# Minibinder design against an Aliiroseovarius winged helix-turn-helix regulator

The target is a winged helix-turn-helix transcriptional regulator from Aliiroseovarius.

Target sequence: MNKPTPVHPELRDQAHQTRTTSAGWMLQRLACMTETQMQTRLKVHGLKMDHFIVLMALTEKEGASQTEIGEGLRLAGYTVSRALDALEKQGLVERKQDAQSRRTHRVFLTDDGRALMPSIFGIIGDLNKDLLDQLPAEDQQEFLRLLTVLTQAVGSGCG

Starting binder: MLEYARKEARYYLEVGRPRGFKVFFRAFMRVNGLESPEDLEKLKKLETAEEIYAFFEEFMEKHFG

Structure prediction before any mutation:
Amino acid sequence: MNKPTPVHPELRDQAHQTRTTSAGWMLQRLACMTETQMQTRLKVHGLKMDHFIVLMALTEKEGASQTEIGEGLRLAGYTVSRALDALEKQGLVERKQDAQSRRTHRVFLTDDGRALMPSIFGIIGDLNKDLLDQLPAEDQQEFLRLLTVLTQAVGSGCG
Amino acid sequence: MLEYARKEARYYLEVGRPRGFKVFFRAFMRVNGLESPEDLEKLKKLETAEEIYAFFEEFMEKHFG
Repeated sequence: MNKPTPVHPELRDQAHQTRTTSAGWMLQRLACMTETQMQTRLKVHGLKMDHFIVLMALTEKEGASQTEIGEGLRLAGYTVSRALDALEKQGLVERKQDAQSRRTHRVFLTDDGRALMPSIFGIIGDLNKDLLDQLPAEDQQEFLRLLTVLTQAVGSGCG
Repeated sequence: MLEYARKEARYYLEVGRPRGFKVFFRAFMRVNGLESPEDLEKLKKLETAEEIYAFFEEFMEKHFG
């Protein structure tokens, strides 16, 4: 017997076909790659994905409360709290008591936090370039257009 | 990690942003378990991206060859 007979050739062929023609499967694999690359580059700055996500949210809306950050990002309160504690310990964010509610703390970037954000944007830009460089320039624009259509259609379903 | 750290240092030298460079460099020291009071004090006193970059290269040579 020169080679083993597959136990379930019909299932093997269907699994292969499903994997190679599934947009959802391919998107998951690209997401895994990009997340791994992001984590590696963030680690150079002593940052994790949750820290990155919170920093981006604050850059878009400084002065948000911890609750507002959690609701906007669809993150559990303890996840946001741990991220803010780590960022505050690193001197990148600070909490200030709200002028109209003593129980509410608003979160702001520090000068060091603001100084870091260009590096964070650069990481995102480099990762996008690394991902898209395998496509001709005209396909890159079309790919981004199609991704925009799909992400707008599903809204904020992840989270 | 070292390749991305060198890229980041070159970025800060190119754009001339010493505050951001110091934030990056302190974090890099900490992530690698190489943070020391002597190096932190030296870094604190530097004022230009060029000075910080020269120190970063010394640090890389000393600790990573």

All structures and binding effects here are computed, and confirming them would take experiments.

## Round 1

The binder takes Met1Trp and Val31Gln. Met1, in the N-terminal loop, rests on target Lys43 and Val44, while Val31, in helix 2, grazes target Lys43 and Gly46.

The predicted consequence is greatly weakened binding, so the starting design remains the baseline. The variant has no reliable placement on the target, leaving both added bulk and added polarity as possible causes.

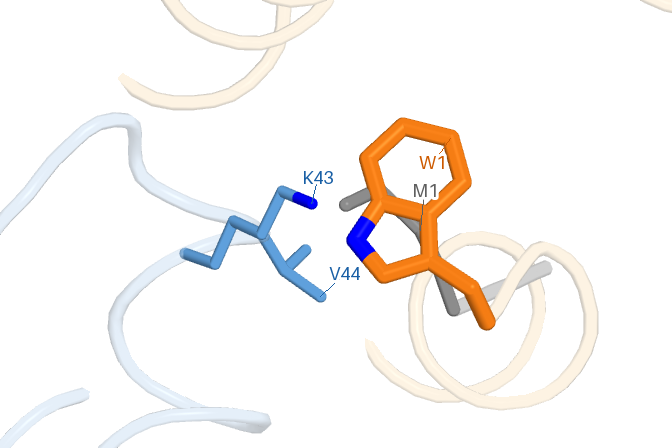
Met1Trp beside target Lys43 and Val44, with the old side chain gray, the new one orange and target residues blue. Only one of the repeated predictions is pictured each time, with dashes for its possible hydrogen bonds; the discussion ignores those that don't recur across predictions.

## Round 2

Tyr11Ile and Tyr12Ser alter helix 1, and Ala27Leu helix 2. Tyr11 brushes target Pro118 and Ser119, Tyr12 hydrogen-bonds to Ser119, and Ala27 lies against target His45.

Engineered into the baseline, these mutations tighten predicted binding, and all three carry forward. Leu27 spans target His45 and Gln90, while Ile11 and Ser12 make no lasting contact. Binder Arg26 gains a hydrogen bond to the Gln90 backbone and Val31 settles against target Gly46, although binder Glu8 loses its hydrogen bond to His45. Leucine plausibly fills space that alanine leaves open, but its contribution is not isolated.

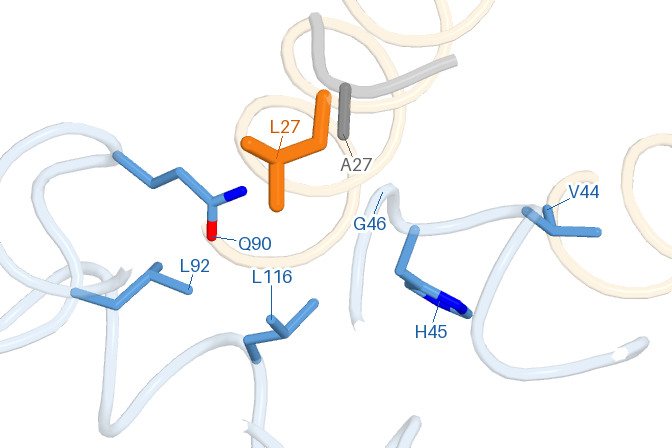
Ala27Leu with target His45, Gln90 and Leu116.

## Round 3

Phe24His and Leu27Arg both lie in helix 2. Phe24 covers target Val44 and His45, and Leu27 touches His45 and Gln90.

The pair leaves the binder's modelled hold looser, and the baseline stands. His24 hydrogen-bonds to target His45 and the Leu116 backbone, and Arg27 to Gln90 and the backbone of His45 and Gly46. Binder Lys7 gains a salt bridge to target Asp130 but approaches the like-charged Arg41. Binder Glu8 loses its bond to target Ser119, and the Arg26 and Val31 gains of round 2 disappear. The new hydrogen bonds may not repay the cost of burying polar groups.

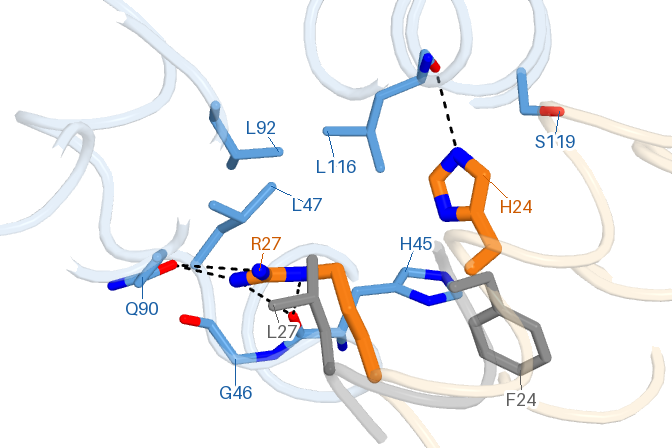
Leu27Arg and Phe24His with target His45, Gly46, Gln90 and Leu116.

## Round 4

Ala5Trp in helix 1 joins Arg19His and Phe28Leu in helix 2. Ala5 and Phe28 skim target Val44. Arg19 lies along target Asp111 and Ala115 and forms a salt bridge with Asp112.

Given these mutations, predicted binding drops sharply, and none is kept. Trp5 presses on Val44, Leu28 still only skims it, and His19 replaces the salt bridge with a hydrogen bond. Binder Glu8 trades target Ser119 for a salt bridge with Arg41, which binder Lys7 also approaches. Weaker charge pairing and a shifted helix 1 could both contribute.

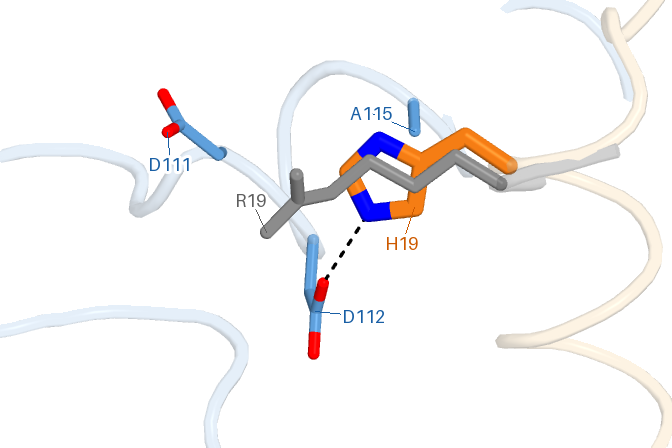
Arg19His with target Asp111, Asp112 and Ala115.

## Round 5

Helix 2 receives Val23Arg, Phe24Met and Arg26His. Val23 sits against target Asp112 and Leu116, and Phe24 against Val44 and His45. Arg26 links Asp112 with the target's Gln90 backbone.

The variant loses much of its predicted affinity and is dropped. No dependable complex emerges. Arginine may fit poorly beside Leu116, and histidine lacks the reach and steady charge of Arg26.

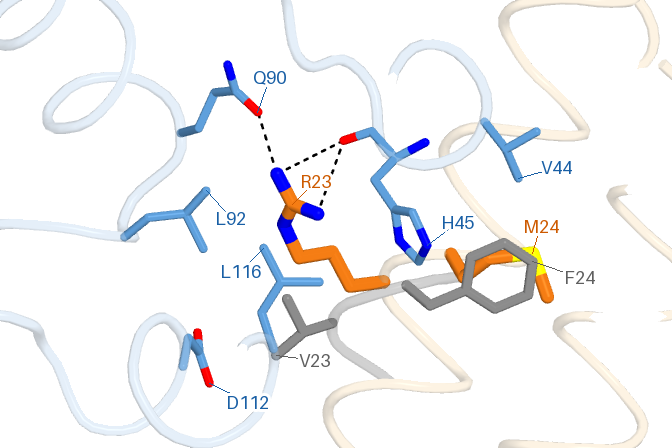
Val23Arg and Phe24Met with target Val44, His45, Asp112 and Leu116.

## Round 6

Met1Trp is combined with Arg19Pro and Val23Leu. Met1 touches target Lys43 and Val44, Arg19 pairs with target Asp112, and Val23 meets Asp112 and Leu116.

The computed consequence is much weaker binding, so the baseline stays. The binder's position is unresolved. Proline removes a charge and a backbone hydrogen-bond donor, but Trp1 also features in round 1's loss.

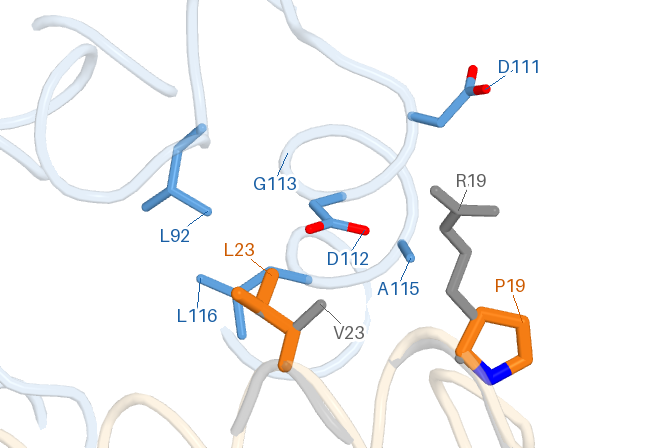
Val23Leu and Arg19Pro, overlaid on the baseline pose, with target Asp111, Asp112, Ala115 and Leu116.

## Round 7

Gly20Phe, Val23Ala and Phe28Ile all fall in helix 2. Gly20 just reaches target Ala115, Val23 contacts Asp112 and Leu116, and Phe28 grazes Val44.

Built into the baseline, they loosen predicted binding severely and are discarded. With no trustworthy arrangement to inspect, crowding at position 20 and lost packing at 23 are only candidate explanations.

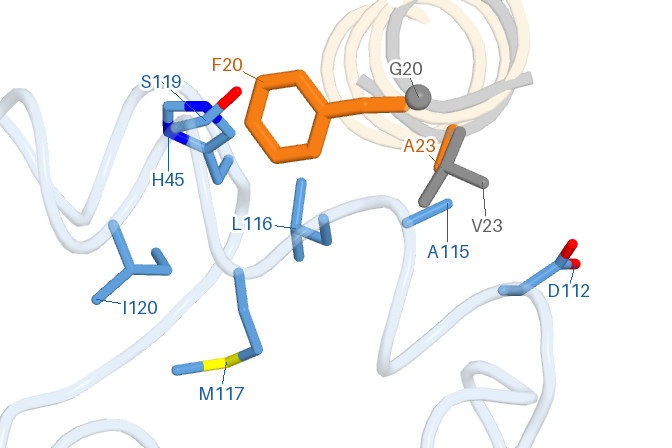
Gly20Phe and Val23Ala, overlaid on the baseline pose, with target Asp112, Ala115 and Leu116.

## Round 8

The mutations are Glu8Pro, Gly20Ala and Leu27Arg. Glu8, in helix 1, leans on target His45 and hydrogen-bonds to Ser119. Gly20 borders target Ala115, and Leu27 spans His45 and Gln90.

They leave the predicted hold far looser, and the baseline is unchanged. The binder finds no convincing seat. Proline probably disrupts helix 1, while Arg27 again puts charge where leucine offers a nonpolar surface.

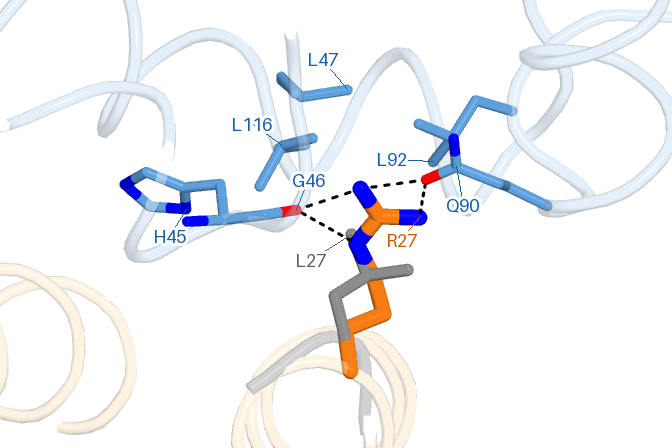
Leu27Arg with target His45, Gly46 and Gln90.

## Round 9

Lys7Arg accompanies Leu27Val and Val31Asp. Lys7, in helix 1, forms a salt bridge with target Asp126. Leu27 contacts target His45 and Gln90, and Val31 covers Gly46.

Modelled binding falls steeply with this set, which is rejected. The docking is uncertain. Arginine preserves the charge at 7, so the shorter valine at 27 or a carboxylate against Gly46 seems a likelier cause.

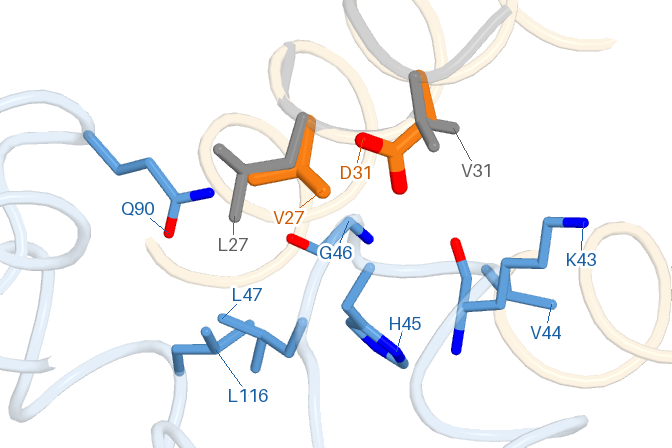
Leu27Val and Val31Asp, overlaid on the baseline pose, with target His45, Gly46 and Gln90.

## Round 10

This round makes Ala5Asn, Arg26Phe and Phe28Gln. Ala5 and Phe28 lightly touch target Val44, and Arg26 bonds to Asp112 and the Gln90 backbone.

The variant suffers a large loss of predicted affinity and is set aside. It has no well-defined binding mode. Phenylalanine cannot replace arginine's polar bonds, and the other mutations bring polar groups near a hydrophobic valine.

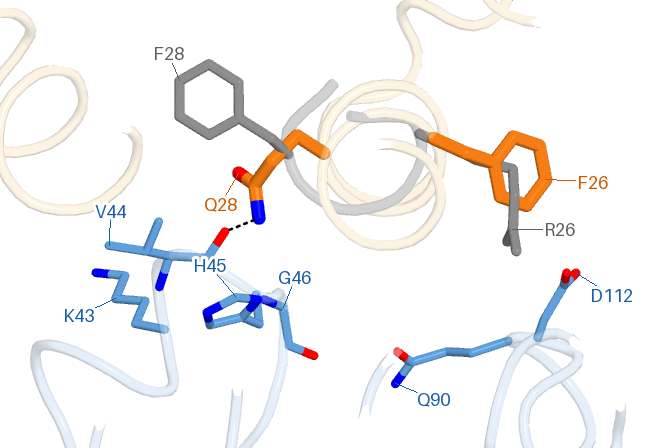
Arg26Phe and Phe28Gln with target Val44, Gln90 and Asp112.

## Round 11

Gly20Ser is paired with Arg26Tyr. Gly20 lies near target Ala115, while Arg26 ties together Asp112 and the Gln90 backbone.

The expected consequence is greatly weakened binding, and the baseline holds. No credible complex forms in the prediction. Like histidine and phenylalanine, tyrosine at 26 gives up the salt bridge, though even serine may be too large at 20.

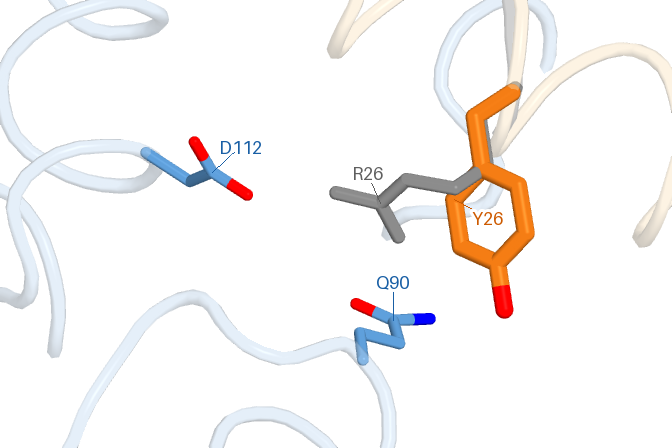
Arg26Tyr, overlaid on the baseline pose, with target Gln90 and Asp112.

## Round 12

Glu8Pro is tested with Phe28Trp. Glu8 engages target His45 and Ser119, and Phe28 sits at the edge of Val44.

Introduced into the baseline, the pair loosens computed binding drastically, and neither is retained. The binder's placement is unreliable. Helix disruption by proline would fit both this round and round 8, but the larger ring at 28 may also matter.

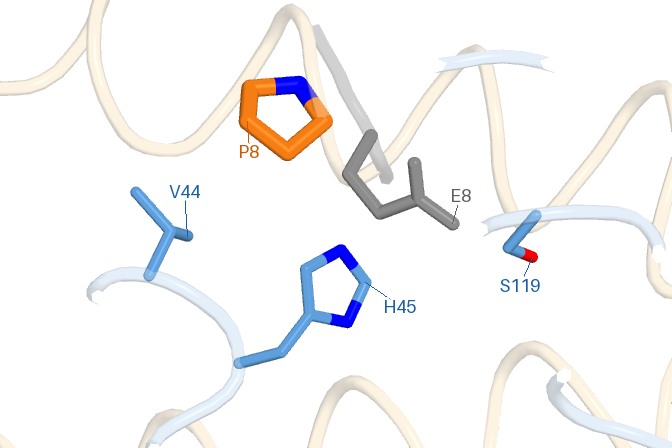
Glu8Pro with target Val44, His45 and Ser119.

## Round 13

Glu8Val, Arg19Ala and Leu27Phe come together. Glu8 hydrogen-bonds to target Ser119, Arg19 pairs with Asp112, and Leu27 rests on His45 and Gln90.

These leave the modelled hold much looser, so the baseline persists. The interface cannot be read with confidence. Valine and alanine cannot make the original polar bonds, and a rigid ring may not fit leucine's space.

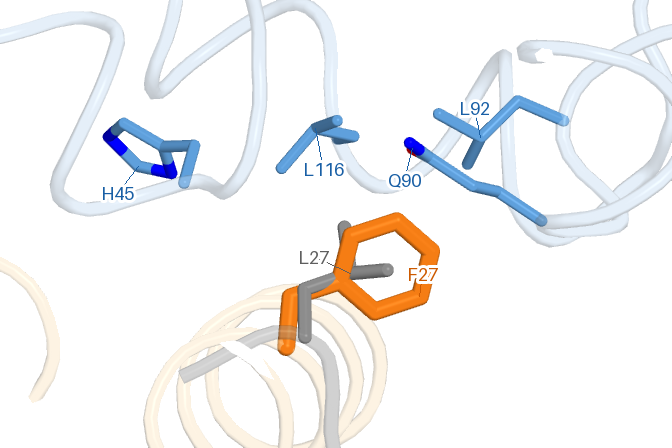
Leu27Phe with target His45, Gln90 and Leu116.

## Round 14

Ile11Arg changes helix 1, and Arg17Asn the loop between helices 1 and 2. Ile11 has no consistent partner, while Arg17 lies against target Pro118.

With both mutations, predicted binding rises, and this becomes the baseline. Arg11 lies across target Gly122 and forms a salt bridge with Asp126, already the partner of binder Lys7. Asn17 hydrogen-bonds to the target's Ala115 backbone, and binder Glu8 nestles against Ser119. The long arginine seems suited to crossing the flat glycine surface to an acid, although either mutation could supply the gain.

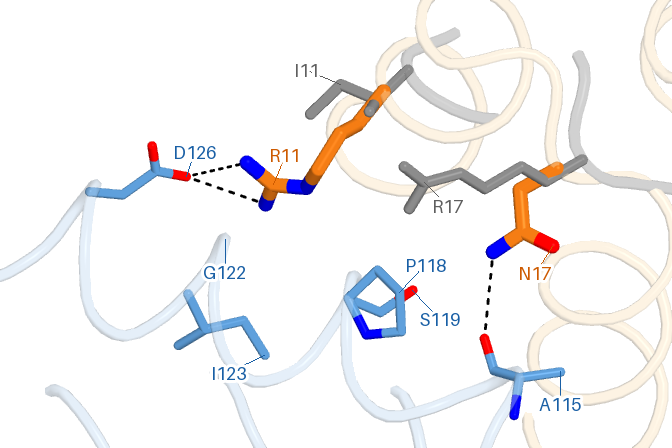
Ile11Arg and Arg17Asn with target Ala115, Pro118, Gly122 and Asp126.

## Round 15

Met1Phe comes with Glu8Ala and Arg11Ala. Met1 now only grazes target Lys43 and Val44. Glu8 contacts target His45 and Ser119, and Arg11 reaches Gly122 and Asp126.

The variant loses a great deal of predicted affinity and is not kept. Phe1 makes fuller contact with Lys43 and Val44, but Ala8 scarcely reaches His45 and Ala11 has no regular partner. Extra terminal packing apparently cannot replace the polar anchors of helix 1.

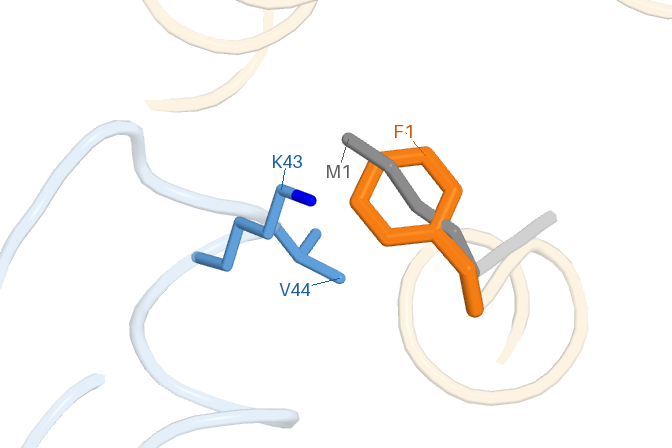
Met1Phe with target Lys43 and Val44.

## Round 16

The binder takes Ala5Lys, Phe24Ile and Arg26Asn. Ala5 brushes target Val44, Phe24 covers Val44 and His45, and Arg26 bonds to Asp112 and the Gln90 backbone.

The predicted consequence is much weaker binding, and the round 14 baseline stands. Binder Lys5 and Tyr4 now lean on Val44, while Ile24 leaves it, touching His45 and target Ser119. Asn26 makes no stable contact. Losing Arg26 is a likely factor, as in rounds 5, 10 and 11.

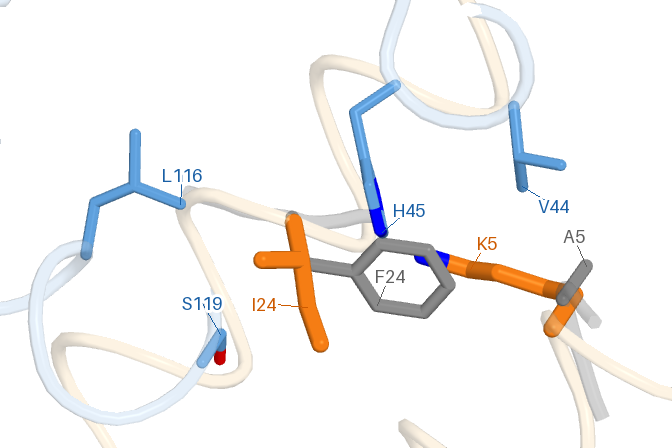
Phe24Ile and Ala5Lys with target Val44, His45 and Ser119.

## Round 17

Asn17Leu joins Phe24Gln and Val31His. Asn17 bonds to the target's Ala115 backbone, Phe24 rests on Val44 and His45, and Val31 on Gly46.

Engineered into the baseline, they loosen predicted binding and are dropped. Leu17 merely skims target Pro118. Gln24 hydrogen-bonds to target His45 and Ser119, and His31 to the Lys43 backbone. Binder Glu8 leaves His45 and Ser119 for target Ile123, nearing the like-charged Asp126, while binder Arg11 nears target Arg41. As in round 3, a polar residue at 24 may compete with Glu8.

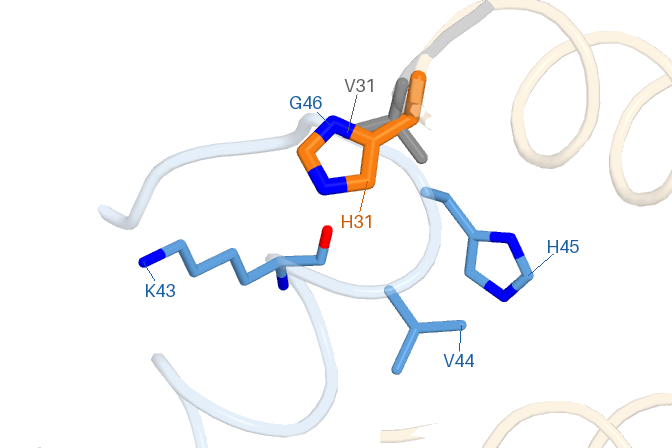
Val31His with target Lys43, His45 and Gly46.

## Round 18

The mutations are Arg11Leu, Arg19Asn and Val23Phe. Arg11 pairs with target Asp126, Arg19 with Asp112, and Val23 fits against Asp112 and Leu116.

They leave the computed hold far looser and are rejected. No reliable binding geometry emerges. Removing positive charge opposite both aspartates probably hurts, and phenylalanine may crowd Leu116.

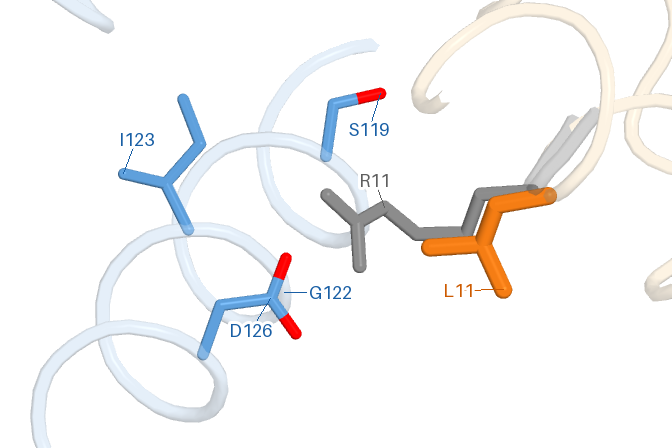
Arg11Leu, overlaid on the baseline pose, with target Gly122 and Asp126.

## The best design and what the target favors

The round 14 design is best overall, with a confidently modelled interface and far stronger predicted binding than the start. It carries Tyr11Arg (by way of isoleucine), Tyr12Ser, Arg17Asn and Ala27Leu.

Final binder: MLEYARKEARRSLEVGNPRGFKVFFRLFMRVNGLESPEDLEKLKKLETAEEIYAFFEEFMEKHFG

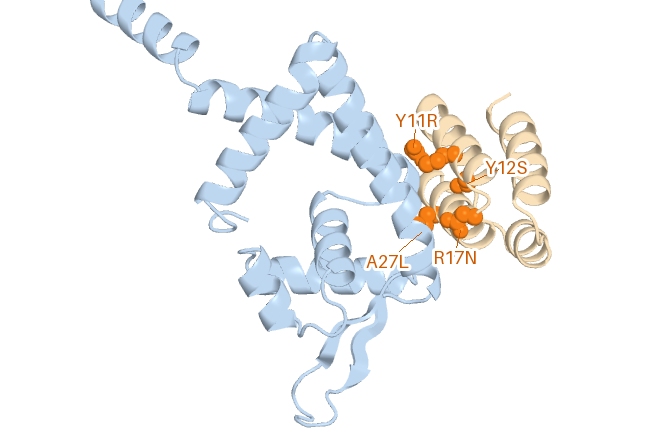
The whole final complex, with the target pale blue, the binder pale orange and side chains that differ from the start as orange spheres.

Every round combines mutations, so preferences at single positions are inferences. The predictions favor a nonpolar center: binder Phe24 on target Val44 and His45, Leu27 on His45 and Gln90, and a compact Val23 against Leu116. Binder Tyr4 on target Thr40 and Arg41, Phe28 on Val44 and Val31 on Gly46 extend that packing.

Around it, they favor long, positive side chains facing the target's aspartates, with binder Lys7 and Arg11 at Asp126, and Arg19 and Arg26 at Asp112. Hydrogen bonds complete the interface, from binder Glu8 to target Ser119, Asn17 to the Ala115 backbone, and Arg26 and Arg30 to Gln90.

The predictions disfavor variants that remove those charges, displace Glu8, put proline in a helix, enlarge Gly20, or make positions 24, 27 or 31 polar. Larger side chains at 1 and 5 can add contact, but appear only in variants predicted to bind much more weakly.